Biochemist: The target is the iron-sulfur cluster assembly protein CyaY from Myxococcota: MERGRFAKLSSKALEHIDDWLGDLEHEDLDVDLAGDVLTLSFSDGGRFIINAHSAAGQIWMAANKDAWHFDYDEATDRWVASKNGDELMATVARTVGARLGQTITP

The starting nanobody, numbered sequentially rather than by an antibody scheme, is: QVQLVESGGGLVQVGGSLRLSCVVSGSIFDLFIMGWYRQAPGKRREMVADIPIDGKAYYAGSVKGRFTISRDNAKKTSYLQMNNVKPEDTGVYYCRLIDSELYWGQGTQVTVSS

Backbone model:
């Protein structure tokens, strides 16, 4: 993927997640997007990181000592981890929801 | 305050090996992504290797098969093992950390000579 196109698509995805989780206004979750790094901070001290990795052309996510490397799927307009098929938005919803003890939908 | 201190840089002959180390100190959380970047004179800083907390490294194509990144979380340290070095590997090597923020080290010079 061309670098400029990657920057545009990944920025859109990170901004979307930032808006989505910020709109929850959950007292136990702080969401901060700085450049290409999105940090989710939990009141129990846990943190998740979602990062646009321009050199790899991927969105990387680290949560609970796990990590995902998402590739953009042009056909479906989604970010998908090729190793296991996990989709970015669903993965964020699942991991954040589990951490907060509630169901969260994208 | 978070500090990243590189060491192990210097002169190395073509085809030789060198090991760089980066020690992280200060208020950090989990060392989510540790990495090494480099900059040759007159060029942009470029990624060499990144290793997230799960230990699954990613390499620039120009170094894949020759360089190995690793991390020791107990020592808050990342390592870059540089094997079979080439003249184009010459540059300042910077440690990078993504944790609460993006942090950079001051850099260590690597010079490959024939």
């Amino acid at each position: 993927m061309e670098r400029g196109r990657f920057a545009k698509l990944s920025s859109k995805a990170l901004e979307h997640i930032d808006d989505w989780l910020g709109d929850l206004e959950h007292e136990d979750l702080d969401v901060d997007l700085a450049g290409d790094v999105l940090t989710l901070s939990f009141s129990d001290g846990g943190r998740f990181i979602i990062n646009a990795h321009s050199a790899a052309g991927q969105i990387w996510m680290a949560a609970n000592k796990d990590a995902w490397h998402f590739d953009y799927d042009e056909a479906t307009d989604r970010w998908v981890a090729s190793k296991n098929g996990d989709e970015l938005m669903a993965t964020v919803a699942r991991t954040v929801g589990a951490r907060l003890g509630q169901t969260i939908t994208p | 305050q978070v500090q990243l201190v590189e060491s192990g840089g210097g002169l190395v002959q073509v085809g030789g090996s060198l090991r760089l180390s980066c020690v992280v100190s200060g208020s950090i959380f989990d060392l989510f992504i540790m990495g090494w970047y480099r900059q040759a004179p007159g060029k942009r800083r470029e990624m060499v290797a990144d290793i997230p907390i799960d230990g699954k490294a990613y390499y620039a194509g120009s170094v894949k098969g020759r360089f190995t990144i690793s991390r020791d979380n107990a020592k808050k340290t990342s390592y870059l093992q540089m094997n079979n070095v080439k003249p184009e590997d010459t540059g300042v090597y910077y440690c990078r950390l993504i944790d609460s923020e993006l942090y950079w080290g001051q850099g260590t010079q690597v010079t490959v000579s024939s």

What is the site like?

Structural biologist: It is mostly strand, mixing the target's hydrophobic I49 and W60 with polar H53 and H69 and charged R47 and D66. Helical A55 and A56 and loop residues K65 and K83 also contribute. All structures and binding changes here are computed, not measured. The starting nanobody has no reliable pose, so its contacts are unknown.

Biochemist: Tell me whether D50L/Y58L, in CDR2, affects binding.

Structural biologist: It seems to: predicted binding weakens. The pose remains uncertain, so contacts cannot say why.

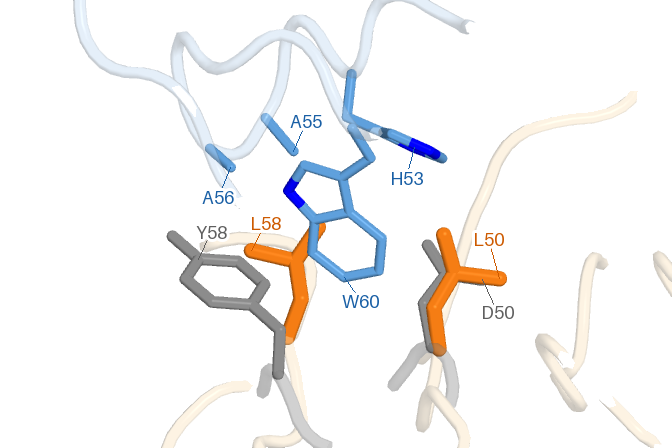
D50L/Y58L near target H53 and W60, with old side chains gray, new ones orange and target residues blue. Each close-up shows one of several predicted models, with close polar atoms joined by dashes; a bond that most other predictions lack is treated as absent in the text.

Biochemist: I'm worried F29N/Y58D, removing aromatics from CDR1 and CDR2, might wreck binding. Should I be?

Structural biologist: Yes, binding is predicted to worsen, again without a dependable pose.

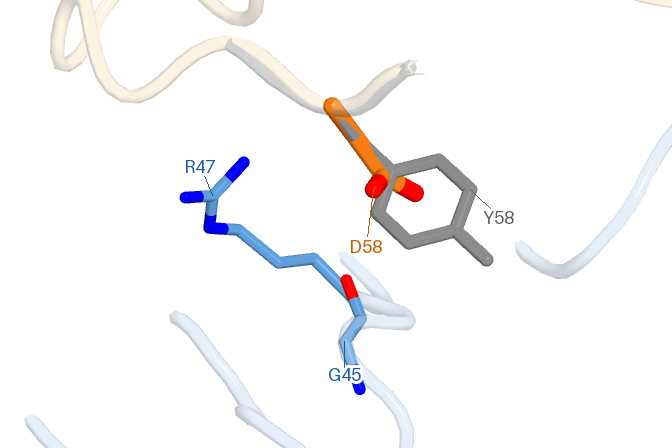
Y58D near target G45 and R47, with the old binder laid onto the new pose.

Biochemist: Does Y58K alone improve or worsen binding?

Structural biologist: The prediction is that it worsens it. No clear pose emerges to explain why.

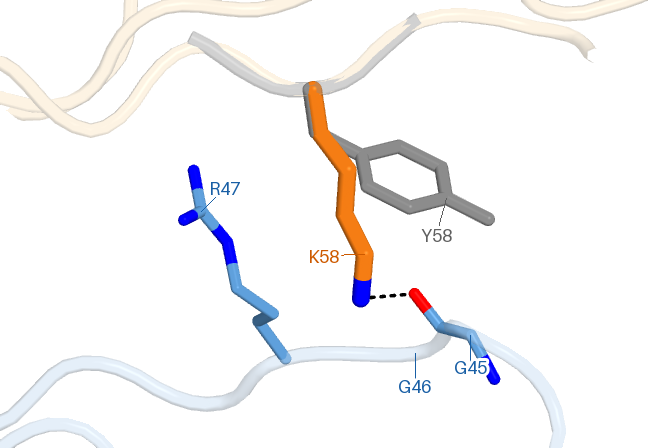
Y58K near target G45, G46 and R47, with the old binder overlaid on the new pose.

Biochemist: Tell me whether the bulky D50W makes a difference.

Structural biologist: Modelled binding weakens, and the placement is still unsettled. We keep the starting sequence.

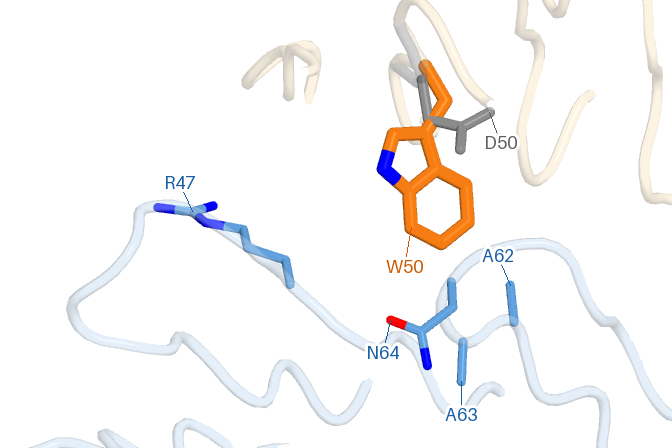
D50W near target R47, A62 and N64, with the old binder laid onto the new pose.

Biochemist: Should I worry about P52S/D99E, in CDR2 and CDR3?

Structural biologist: No, it should enhance binding, and it becomes the current lead. A credible pose appears: S52 rests against target W60 and hydrogen-bonds to H69, while E99 forms a salt bridge with target R47. Serine's hydroxyl and glutamate's longer reach could both help, but this step cannot separate them.

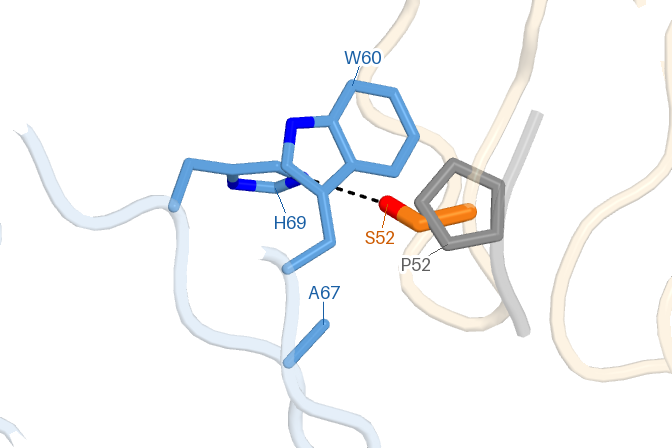
P52S near target W60, A67 and H69.

Biochemist: D30 in CDR1 grazes target R47, and E99 pairs with it. Is D30T/E99K better or worse?

Structural biologist: Much worse in the prediction, with no trustworthy pose. Removing two acids and putting lysine near arginine is plausibly unfavorable, though neither mutation is isolated.

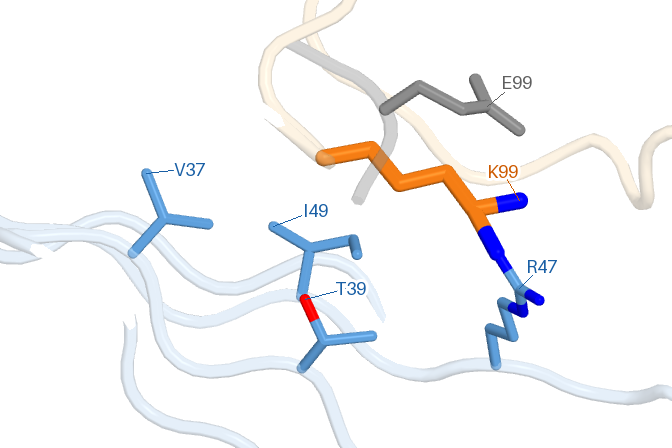
E99K near target T39, R47 and I49.

Biochemist: F32 in CDR1 lies against target R47, F48, I49 and A62. Does F32L/E99D, which also shortens the salt-bridging acid, affect binding?

Structural biologist: Predicted binding weakens. L32 keeps only target I49 and A62, and D99 merely brushes I49. Both shorter side chains apparently fall short of the arginine.

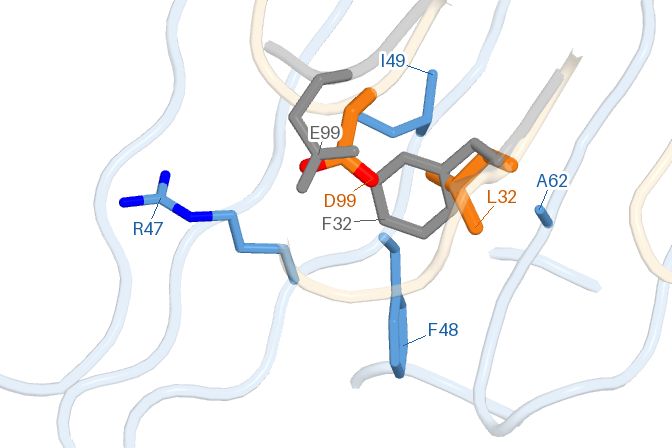
F32L/E99D near target R47, F48, I49 and A62.

Biochemist: K56 in CDR2 leans on target H69. Should K56P worry me?

Structural biologist: Yes, binding is predicted to worsen sharply, and the pose becomes unreliable. Proline may constrain the loop unfavorably.

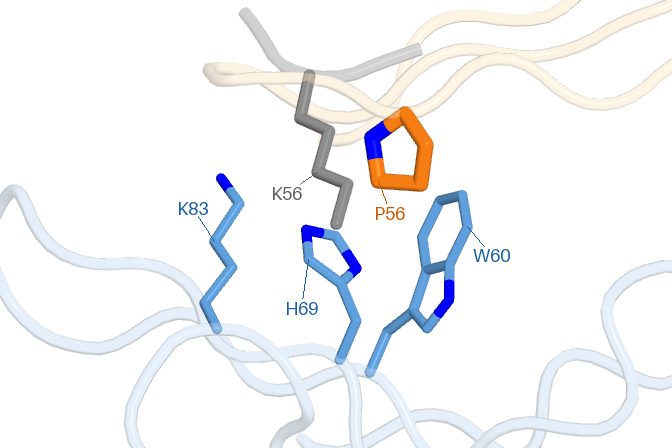
K56P near target W60, H69 and K83.

Biochemist: Does K56S, replacing that same contact, improve or worsen binding?

Structural biologist: It greatly improves predicted binding and joins the current lead. S56 hydrogen-bonds to target H69, although binder I33 loses contact with target N51, and binder S52 with target W60. A small polar group probably suits this spot, and dropping the positive charge near target K83 may help.

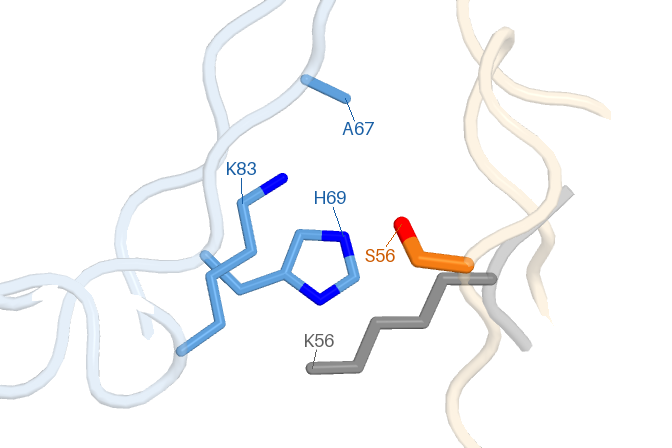
K56S near target A67, H69 and K83.

Biochemist: S56 now has that hydrogen bond. Y58 bonds to the backbone of target A55 and sits against A55, A56 and W60. Tell me whether S56L/Y58W matters.

Structural biologist: It seems to: modelled binding falls steeply, leaving no firm pose. Both mutations remove a bonding hydroxyl and add bulk, so either could be responsible.

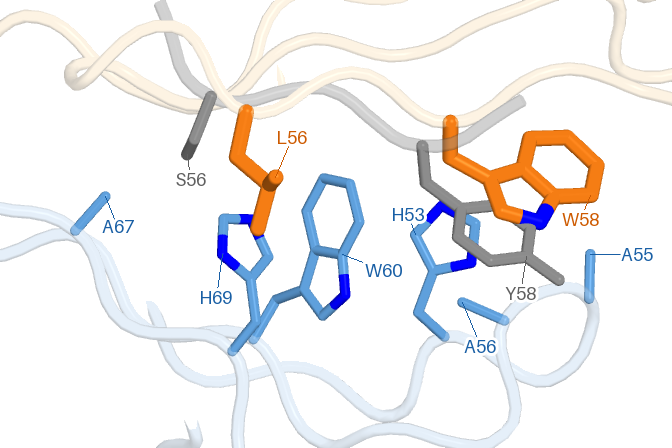
S56L/Y58W near target A55, W60 and H69.

Biochemist: D54 in CDR2 touches target A67 and forms a salt bridge with K83. Should I worry about D54W/Y58F, which also alters the tyrosine by target A55?

Structural biologist: Yes, binding is expected to be far weaker, and the pose is doubtful. Phenylalanine keeps the ring, but with the acid also gone, we cannot single out the missing hydroxyl.

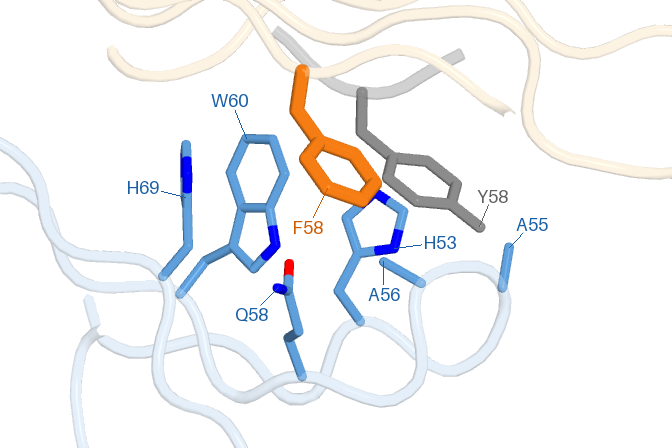
Y58F near target A55, A56 and W60.

Biochemist: D50 hydrogen-bonds to target H53 and contacts W60, while F32 covers the patch around target I49. Does F32L/D50G help or hurt?

Structural biologist: It hurts predicted binding badly, and no convincing pose remains. Trimming two contact points at once probably leaves too little support.

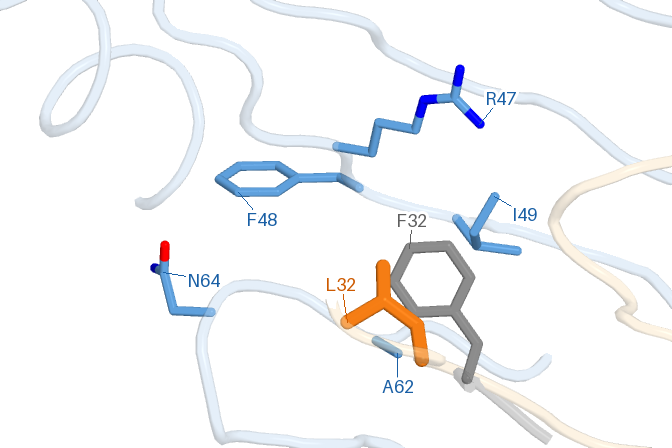
F32L near target R47, I49 and A62.

Biochemist: Tell me whether Y58Q, on its own, changes things at target A55, A56 and W60.

Structural biologist: Computed binding drops heavily, and the pose is uncertain. Glutamine can hydrogen-bond, so polarity alone seems insufficient. Tyrosine's ring and reach likely matter.

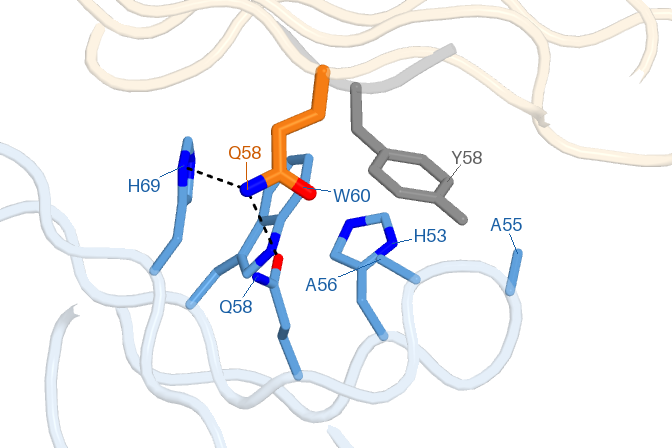
Y58Q near target A55, A56 and W60.

Biochemist: Both serines, S52 and S56, bond to target H69. Is reverting them with S52P/S56K a concern?

Structural biologist: Yes, binding is predicted to be much worse. P52 touches target W60 and H69, and K56 only skims H69 and K83, so both hydrogen bonds vanish. Framework M47 of the binder also loses contact with target A55.

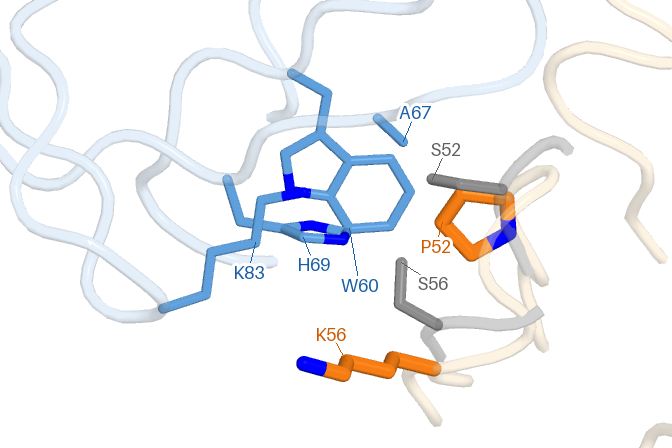
S52P/S56K near target W60, H69 and K83.

Biochemist: Does S52G, changing just one of H69's partners, improve or worsen binding?

Structural biologist: It worsens it greatly in the model. G52 hardly reaches target W60 and makes no bond to H69. Smallness is not enough: the hydroxyl probably counts, though glycine may also loosen the loop.

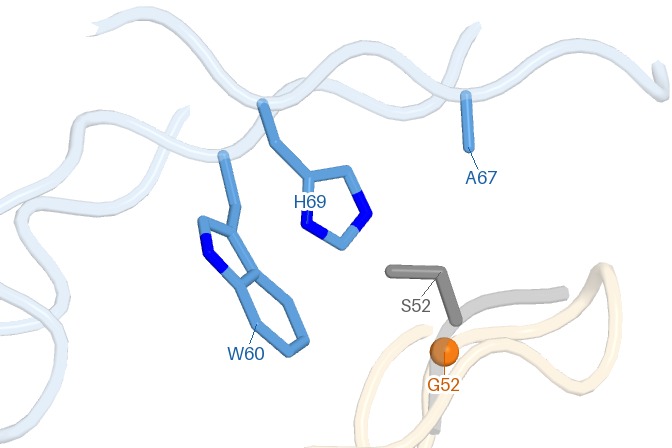
S52G near target W60, A67 and H69.

Biochemist: Tell me whether D54G/Y58R, replacing the partners of target K83 and A55, affects binding.

Structural biologist: Predicted binding weakens greatly, with no settled pose. The lost salt bridge, lost ring and added positive charge are all candidate causes.

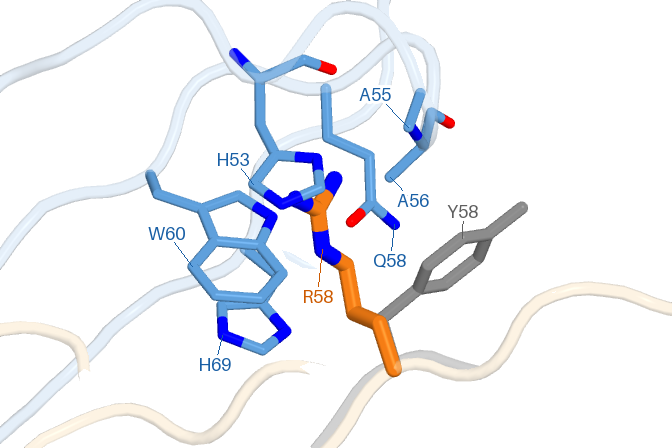
Y58R near target A55 and W60, with the variant laid onto the earlier design's pose.

Biochemist: D50 and Y58 both touch target W60 and bond to H53 and A55, respectively. Should D50G/Y58V worry me?

Structural biologist: Yes, expect a large loss of binding. The pose is unreliable, perhaps because smaller residues leave the tryptophan uncovered and supply neither bond.

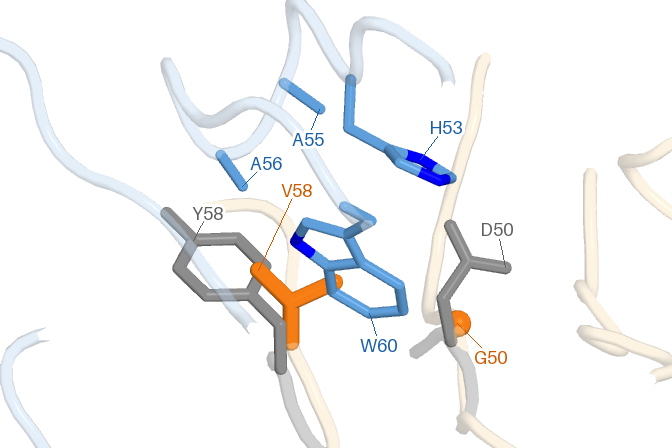
D50G/Y58V near target H53, A55 and W60.

Biochemist: Is D54V alone, at the contact with target A67 and K83, better or worse?

Structural biologist: Far worse by prediction, with no secure pose. Valine cannot pair with lysine, and its branching may also distort the loop.

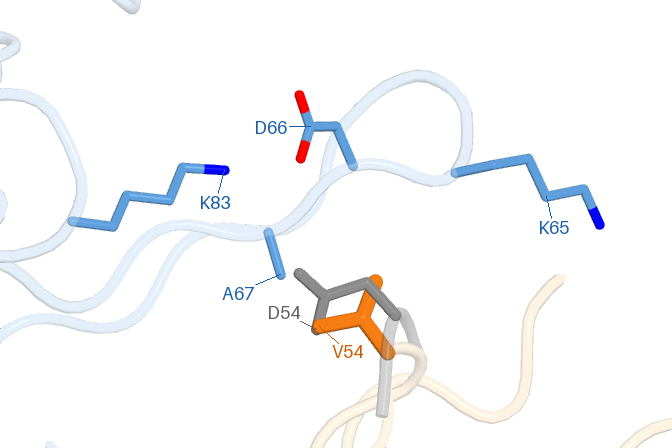
D54V near target K65, D66, A67 and K83.

Biochemist: I28 in CDR1 makes no consistent contact, and S100 in CDR3 touches target T39. Does I28V/S100P affect binding?

Structural biologist: It seems to: predicted binding improves, so both are carried forward. V28 still makes no consistent contact, and P100 still touches T39, so these contacts don't explain the gain. Proline might stiffen CDR3, but it isn't tested alone.

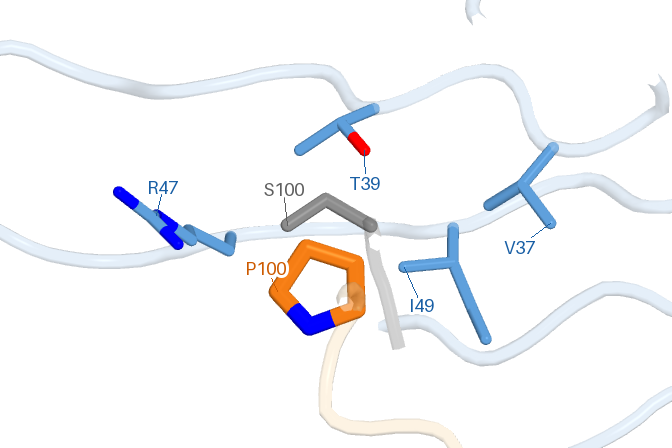
S100P near target V37, T39, R47 and I49.

Biochemist: Which design comes out best overall?

Structural biologist: That one, carrying I28V/P52S/K56S/D99E/S100P, with a confidently modelled interface and predicted binding far better than at the start: QVQLVESGGGLVQVGGSLRLSCVVSGSVFDLFIMGWYRQAPGKRREMVADISIDGSAYYAGSVKGRFTISRDNAKKTSYLQMNNVKPEDTGVYYCRLIEPELYWGQGTQVTVSS

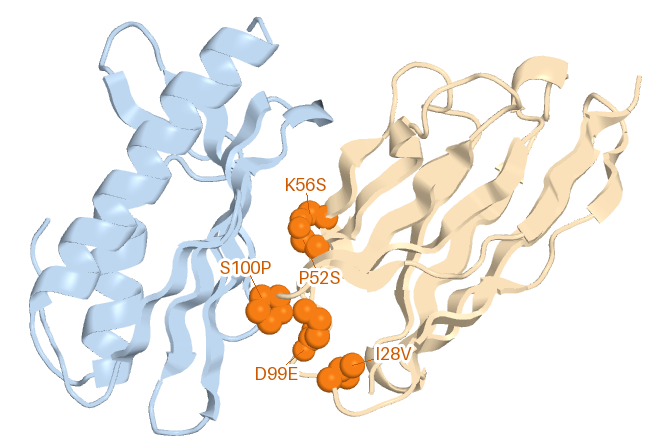
The final complex, with the target pale blue, the binder pale orange and side chains that differ from the start as orange spheres.

Biochemist: So what does this target want from a binder?

Structural biologist: The predictions favor an interface centered on CDR2. Target W60 is covered by binder I33, D50 and Y58. Tyrosine at 58 offers both a ring and a hydrogen bond to the backbone of target A55, which binder M47 also touches. Aspartate at 50 bonds to target H53, and serine at 52 to H69. At the edges, binder F32 covers target R47, I49 and A62, binder I53 meets target K65, and binder P100 meets target T39.

They also favor serine at 56, aspartate at 54 and, less certainly, glutamate at 99. The earlier bonds from these three are not evident in the final model, where binder D54 touches target A67 and sits near the like-charged D66, so those explanations stay tentative.

The predictions argue against replacing binder Y58 or D50, and against glycine at 52, lysine or proline at 56, and valine at 54. Shrinking F32 or putting a positive charge at 99 also looks unfavorable, though both appear only alongside other mutations.